# Mutating a nanobody against a gammaproteobacterial heat-shock protein

Target (heat-shock protein, possibly a single domain of it): MHKPYFEPLVIQDQTYCLNHLNPFQLVLPSERARKDLRIHVRFTNHAFTSAYDAAAHDPAYPIIMDHGGRPRSFCELRYTLSHTLPGVISGFTHPATKVHQTAAQRNWAHVTQIETPKGPYYVFFELRRARKEDRHLQDLHLVVESAYPQDPSMPIPQLSGRMAFGLLCSKVYAGEPVSTRR

Starting nanobody: QVQLVESGGGLVQAGGSLRLACIASGRDLDFLVIAWFRQAPGKEREFVAAILLLVGTTYYGESVKGRFTISRDNAKNTVYLQMNRLKPEDTAVYFCAARDLGDPPRRSEEDFKFWGQGTQVTVSS

In silico complex, binder last:
Amino acid sequence: MHKPYFEPLVIQDQTYCLNHLNPFQLVLPSERARKDLRIHVRFTNHAFTSAYDAAAHDPAYPIIMDHGGRPRSFCELRYTLSHTLPGVISGFTHPATKVHQTAAQRNWAHVTQIETPKGPYYVFFELRRARKEDRHLQDLHLVVESAYPQDPSMPIPQLSGRMAFGLLCSKVYAGEPVSTRR
Amino acid sequence: QVQLVESGGGLVQAGGSLRLACIASGRDLDFLVIAWFRQAPGKEREFVAAILLLVGTTYYGESVKGRFTISRDNAKNTVYLQMNRLKPEDTAVYFCAARDLGDPPRRSEEDFKFWGQGTQVTVSS
Repeated sequence: MHKPYFEPLVIQDQTYCLNHLNPFQLVLPSERARKDLRIHVRFTNHAFTSAYDAAAHDPAYPIIMDHGGRPRSFCELRYTLSHTLPGVISGFTHPATKVHQTAAQRNWAHVTQIETPKGPYYVFFELRRARKEDRHLQDLHLVVESAYPQDPSMPIPQLSGRMAFGLLCSKVYAGEPVSTRR
Repeated sequence: QVQLVESGGGLVQAGGSLRLACIASGRDLDFLVIAWFRQAPGKEREFVAAILLLVGTTYYGESVKGRFTISRDNAKNTVYLQMNRLKPEDTAVYFCAARDLGDPPRRSEEDFKFWGQGTQVTVSS
């Protein structure tokens, strides 16, 4: 029996299910770590919301709070695209997958092959070694912090060098430096 | 620029069924919401049903919920409205309409940018 990680949203008598964003596990073989790495994947509600704008917000629609207590608005475009996220993240185990380091610490980006009218669909995530008390369950935590099309009117984090996702996972597991900057 | 062409209207007896089709053409069709509206003589247009083309999420007006089903073909360029258990009150011109995905979701006719020419549905007693 699976209960949803995100409760369905009911907006004007329509239900938006979010169970496609339930946490799941990836398994990545790593010669460098000498084991299969178990990666716990979860999503924030930024996967289906955008920043709240009081001037544009329709009061008939709910305000959704993120982890930091910041208000968010349901975004139909992001909700729609978020259905692709489990497949995109599962594809990270492919050896050819590269991820880009952003200017923020532990933040990484993947430019998907999904083109939208507003530009390519980007996925931003953090990757950390599981805390000591959680290591019986998983080796790494991957948190999808946000995902959205590149909006030419919005700044995006500067992308620097890239790394194979598998190498990134192995380095994070080992506590090694992960900078790609030169 | 999206073009919409409706078909499938006609005369049917009460209790019967009809299936309307809306053929969409243009760019970026996957990122549209396609809806049906209807307008009976002397009345304002009424939202009937909508579908998000990319993922298939559907919305229904209260008066048709349970009787009408909106769906799409595999190519996502044709949207169907299956109308079952038709009543004389369902008599109207049915319009296919399209809007971009929005935030928040919207069902008012003024939010829809592209419109077909309409197809007549007549339900006799």

The site centers on a target helix carrying Glu76, Leu77, Tyr79, Thr80, Leu81 and His83. Around it lie strand residues Gln14, Tyr16 and Phe74, and loops bearing Tyr61, Thr116 and Pro117. The nanobody's CDR1 lies against the Pro117 loop, CDR2 spans the helix and Tyr16, and CDR3 runs from the helix toward Tyr61.

All structures here are models, and their effects on binding are computed rather than measured. Each step mutates the reference, the best design so far, and is compared with it. Numbering is sequential along each chain, not by an antibody scheme.

## Step 1: L52R

Binder Leu52, in CDR2, only grazes target Glu76 and Thr80. Arginine here is predicted to be deleterious, so the starting design remains the reference. The variant has no reliable pose, leaving the cause open, but a nearby glutamate is evidently not enough to reward a positive charge.

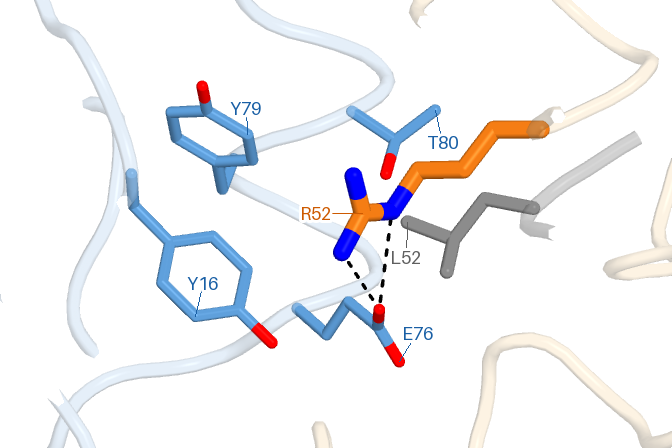
L52R near target Tyr16, Glu76, Tyr79 and Thr80, with the old side chain gray, the new one orange and target residues blue. Each close-up shows one of several predicted models, with close polar atoms joined by dashes; the text goes by what most predictions agree on, which may be fewer bonds.

## Step 2: L54I

Leu54 of CDR2 rests against target Thr80. The swap to isoleucine is expected to hurt and is dropped. No dependable pose emerges. Both residues are hydrophobic and equal in size, so isoleucine's branch next to the backbone may be the difficulty.

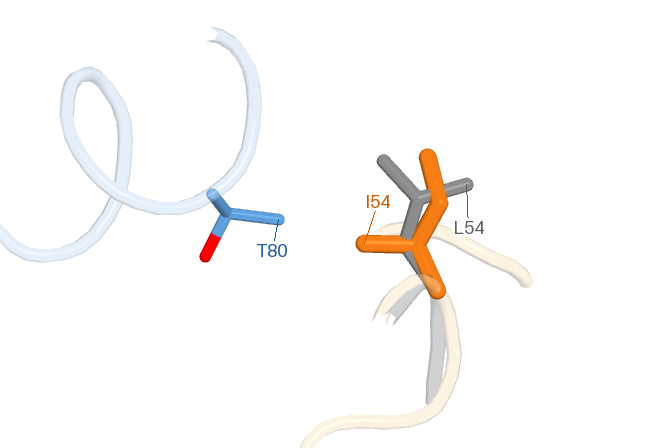
L54I beside target Thr80.

## Step 3: G102R

In CDR3, Gly102 hydrogen-bonds through its backbone to target Glu76. Arginine is predicted to be strongly deleterious and is not kept. The model cannot place this variant with confidence; plausibly, so long a side chain has no room where the loop approaches the helix.

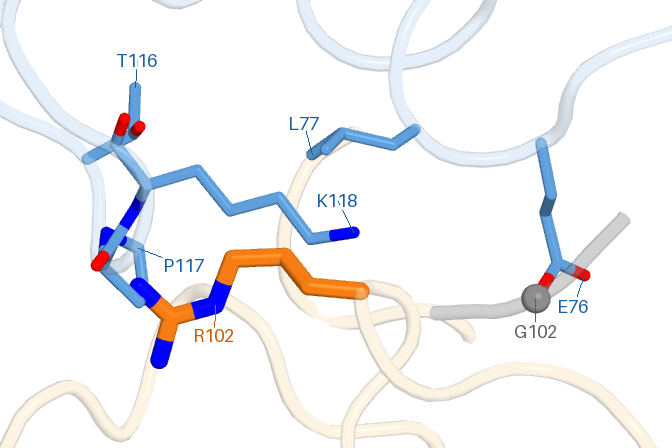
G102R overlaid on the reference pose, with target Glu76, Leu77, Thr116, Pro117 and Lys118.

## Step 4: L52F

Binder Leu52, with its faint contacts to target Glu76 and Thr80, now becomes phenylalanine. This is expected to hurt, and leucine stays. The pose is again uncertain. Since arginine and phenylalanine are both larger than leucine, space may be limited here.

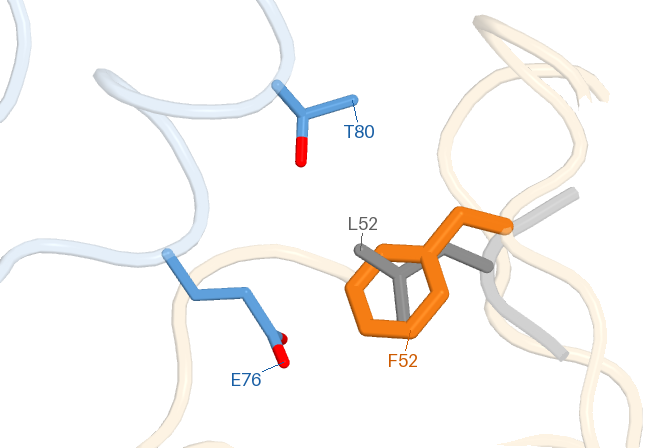
L52F near target Glu76 and Thr80.

## Step 5: Y59F

Tyr59 of CDR2 packs against target Gln14 and Tyr16 and hydrogen-bonds to Tyr16 and Glu76. Removing its hydroxyl is predicted to be highly beneficial, and Y59F becomes the reference.

Phe59 keeps the packing without the hydrogen bonds. Binder Arg107 now bonds to both former partners, forming a salt bridge with Glu76, and binder Leu52 gains contact with target Tyr79. Meanwhile, binder Phe31 loses target Leu81, and Gly102 loses its bond to the Glu76 backbone. The hydroxyl may have been occupying polar groups that other residues could use better.

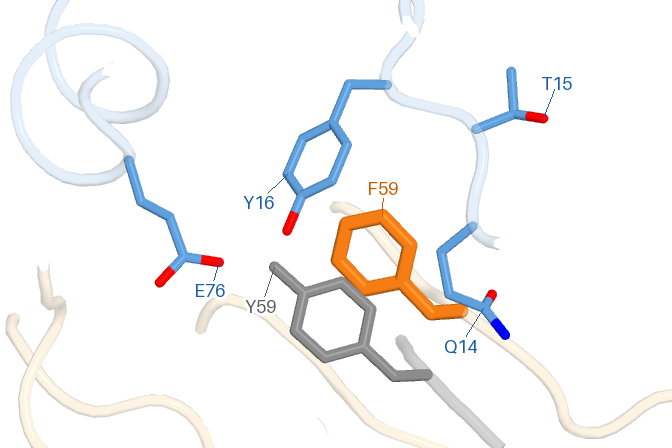
Y59F with target Gln14, Thr15, Tyr16 and Glu76.

## Step 6: F31L

In the new reference, Phe31 of CDR1 touches target Leu77, Thr116 and Pro117. Leucine is expected to hurt badly, so the ring stays. Leu31 still meets Thr116 and Pro117 but misses Leu77, suggesting that the larger side chain is needed to bridge loop and helix.

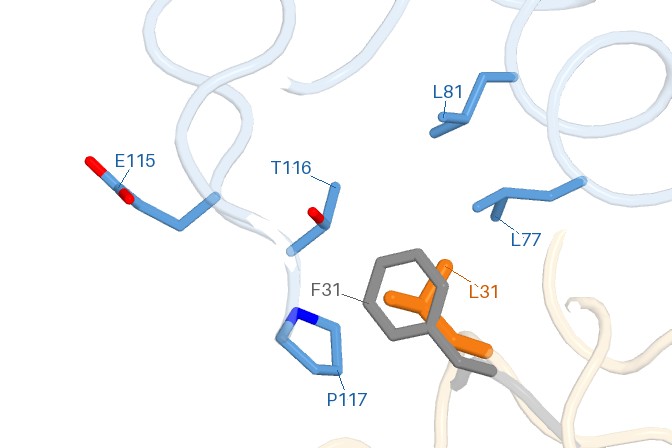
F31L among target Leu77, Leu81, Glu115, Thr116 and Pro117.

## Step 7: L52R on the Y59F background

Binder Leu52 now sits against target Tyr79. In this setting arginine is predicted to be strongly deleterious, and the reference stands. There is no trustworthy pose to inspect, but the result again fits a preference for a moderately sized hydrophobic residue.

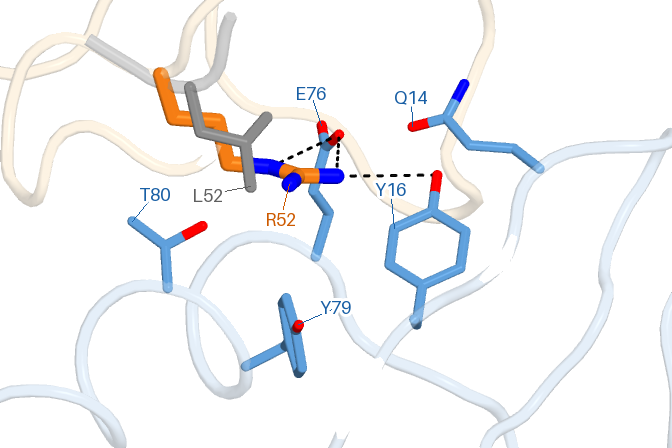
L52R with target Gln14, Tyr16, Glu76, Tyr79 and Thr80.

## Step 8: F31L/L101I

Binder Phe31 contacts target Leu77, Thr116 and Pro117, while Leu101 of CDR3 lies across target Glu76, Leu77 and Thr80. Together the mutations are expected to hurt severely, and neither is kept. The pose is unresolved. Because F31L alone already carries a large predicted penalty, this pair says little about isoleucine at 101.

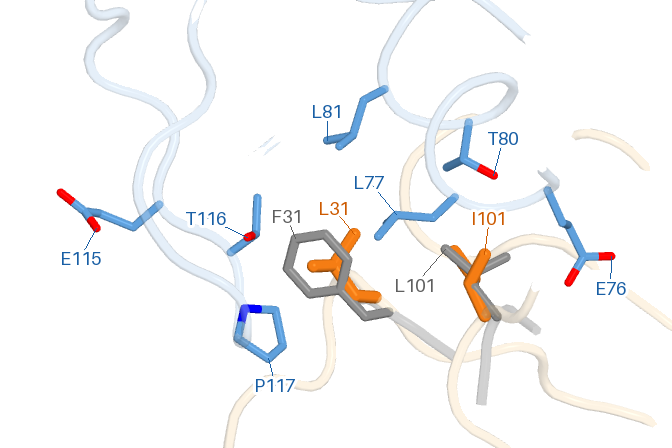
F31L/L101I with target Glu76, Leu77, Thr80, Leu81, Thr116 and Pro117.

## Step 9: R99S

Arg99 of CDR3 forms a salt bridge with target Glu76. Serine is predicted to be highly deleterious and is discarded. Ser99 makes no lasting target contact, the nanobody shifts, and its Leu52 leaves target Tyr79. The charge pair probably helps hold the binder in position.

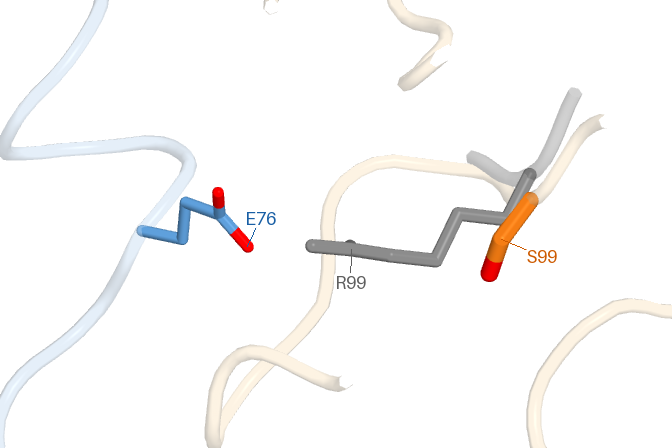
R99S near target Glu76.

## Step 10: G102A/D103G

At this point binder Gly102 only brushes target Glu76, and Asp103 packs against target Cys75. The double mutation is predicted to be beneficial and joins Y59F in the reference.

The Ala102 backbone hydrogen-bonds to the backbones of target Glu76 and Leu77, and Gly103 adds another bond to that of Glu76. Moving the flexible glycine along by one may let the loop fit the start of the helix, with a methyl group small enough to be accommodated at 102. Removing a negative charge near Glu76 could also contribute. Neither mutation is tested alone, so the credit is shared.

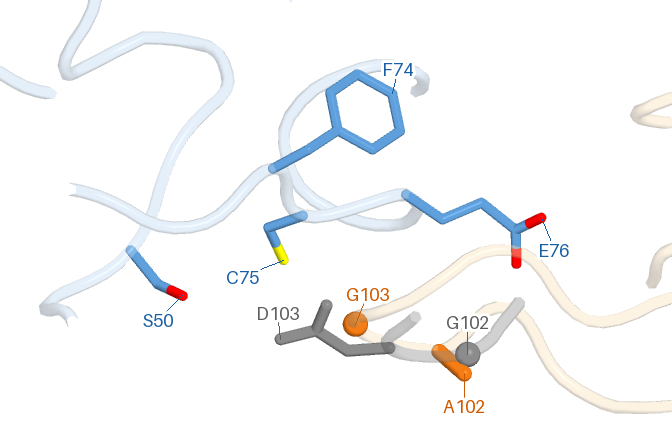
G102A/D103G with target Ser50, Phe74, Cys75 and Glu76.

## Step 11: R99A

Binder Arg99 still pairs with target Glu76. Alanine is expected to hurt, and the arginine is retained. Ala99 has no persistent target contact; binder Phe31 gains target Leu81, but Arg107 loses its packing on target Gln14. Two short, uncharged replacements now point to the value of the salt bridge.

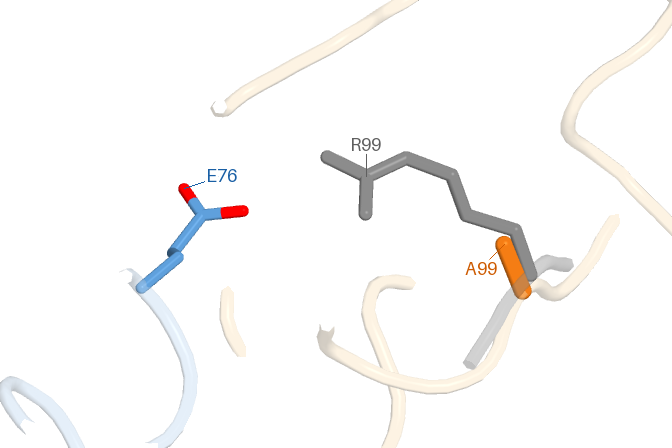
R99A near target Glu76.

## Step 12: L53W

Leu53 of CDR2 has no regular contact with the target. Tryptophan is predicted to be neutral, leaving the reference unchanged. Trp53 finds no steady partner either, so its added bulk seems to fall outside the interface.

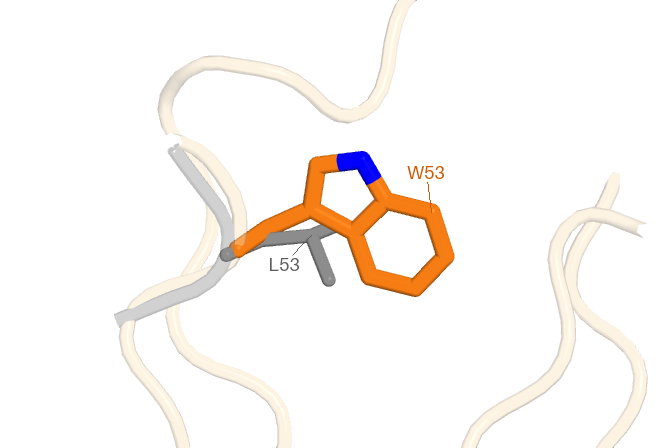
L53W, with no target residue close enough to draw.

## Step 13: L101G

Binder Leu101 covers target Glu76, Leu77 and Thr80. A large deleterious effect is predicted for glycine, which is not adopted.

Gly101 makes backbone hydrogen bonds to Glu76 and Leu77, binder Asp100 gains a salt bridge to target Lys118, and Phe31 reaches target Leu81. However, the leucine's packing is gone, binder Val55 leaves target Thr80, and binder Tyr60 and Arg107 lose their hold on target Gln14. The new contacts apparently cannot replace a hydrophobic side chain seated on the helix.

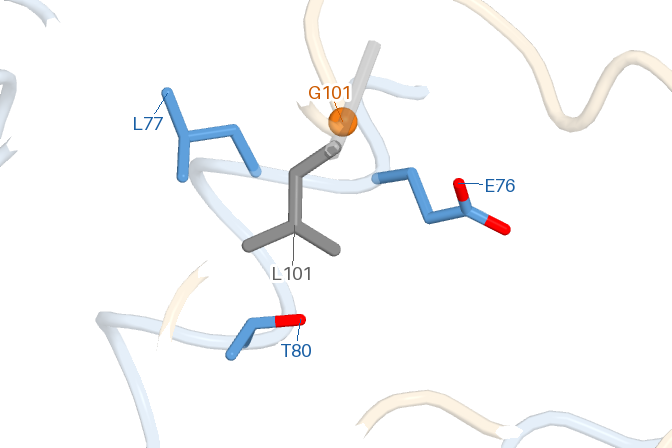
L101G with target Glu76, Leu77 and Thr80.

## Step 14: R107S

In the current reference, Arg107 of CDR3 packs against target Gln14. Shortening it to serine is expected to hurt greatly, so it stays. Ser107 hardly reaches Gln14, binder Tyr60 loses its backbone hydrogen bond to that residue, and binder Leu52 comes off target Glu76. Arginine's length may steady this whole edge of the interface.

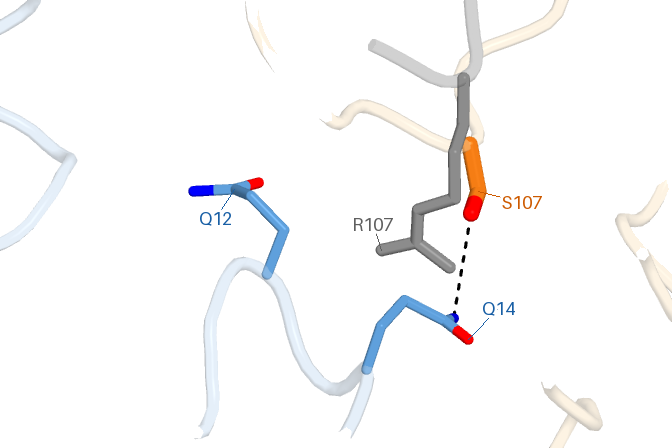
R107S near target Gln12 and Gln14.

## Step 15: P104H

Pro104 of CDR3 touches target Tyr61. Histidine is expected to help, and it is carried into the reference. His104 keeps Tyr61, adds packing against target His57 and Asp58, and hydrogen-bonds to the Asp58 backbone. A longer, polar ring likely suits this spot because it reaches a loop that proline leaves unused.

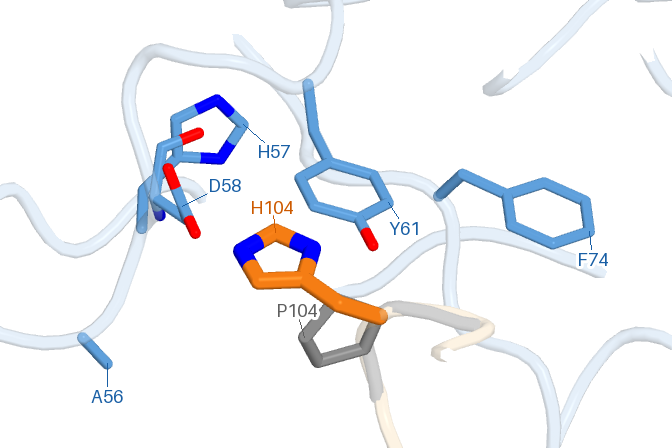
P104H with target Ala56, His57, Asp58, Tyr61 and Phe74.

## Step 16: V55P/F59Y

In CDR2, Val55 contacts target Thr80 and His83, and Phe59 contacts target Gln14 and Tyr16. The pair is predicted to be strongly deleterious and is set aside.

Pro55 trades Thr80 for Tyr79, and Tyr59 recovers its hydrogen bonds to target Tyr16 and Glu76. Binder Phe31, Leu54 and Thr57 gain contacts, but Tyr60 loses its bond to target Gln14, and Pro105 loses target Ile11 and Glu76. Step 5 makes the restored hydroxyl a likely contributor; the proline's share cannot be separated.

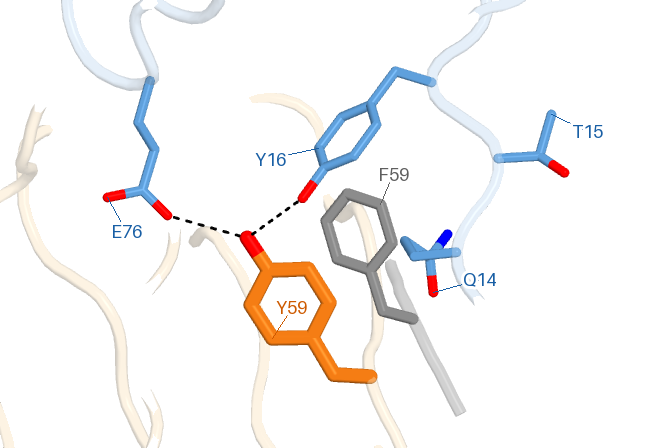
F59Y with target Gln14, Thr15, Tyr16 and Glu76.

## Step 17: P105D

Pro105 of CDR3 nestles among target Ile11, Tyr16, Tyr61, Phe74 and Glu76. Aspartate is expected to hurt substantially, and proline remains.

Asp105 hydrogen-bonds to Tyr16 and stays against Tyr61, but gives up the other packing and brings its negative charge close to Glu76. Binder His104 also loses its bond to target Asp58, and Arg106 leaves target Tyr61. Charge repulsion in a largely aromatic pocket is a probable explanation.

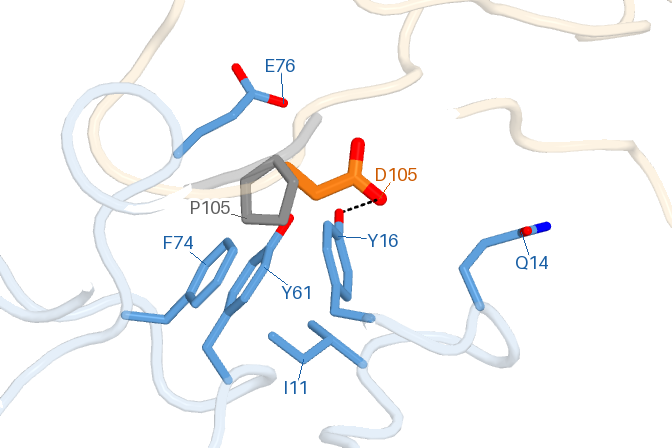
P105D among target Ile11, Gln14, Tyr16, Tyr61, Phe74 and Glu76.

## The resulting design

The best design is Y59F/G102A/D103G/P104H, with a confidently modelled interface and a large predicted improvement over the start.

Final nanobody: QVQLVESGGGLVQAGGSLRLACIASGRDLDFLVIAWFRQAPGKEREFVAAILLLVGTTFYGESVKGRFTISRDNAKNTVYLQMNRLKPEDTAVYFCAARDLAGHPRRSEEDFKFWGQGTQVTVSS

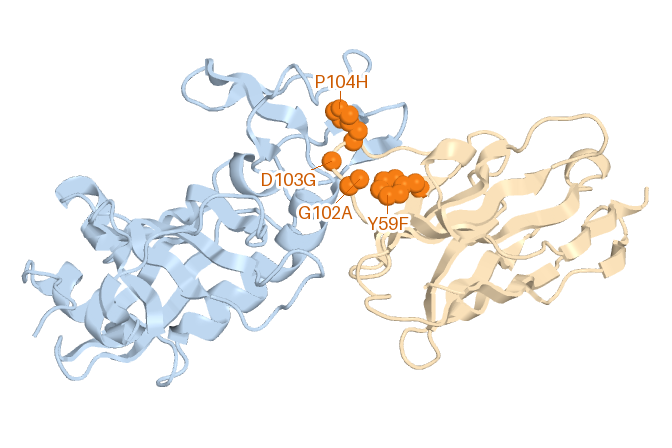
The final complex, with the target pale blue, the binder pale orange and the side chains that differ from the start as orange spheres.

## What this target wants from a binder

The predictions favor a binder organized around target Glu76 and its helix. In CDR3, that means a long positive side chain at 99 for the salt bridge, leucine at 101 across the helix, and the small Ala102/Gly103 pair offering backbone hydrogen bonds. Further along, they favor histidine at 104 against the target's Asp58 loop, proline at 105 in the aromatic pocket, and arginine at 107 along target Gln14.

In the other loops, hydrophobic shape matters most: phenylalanine at 31 by target Pro117, leucines at 52 and 54 on the helix, and a ring without a hydroxyl at 59 against target Tyr16. Position 53 tolerates tryptophan but gains nothing.

The models argue against bulky residues at 52 and 102, isoleucine at 54, shortening 31, 99, 101 or 107, and an acid at 105. New hydrogen bonds are not expected to pay when they come at the cost of well-fitted packing.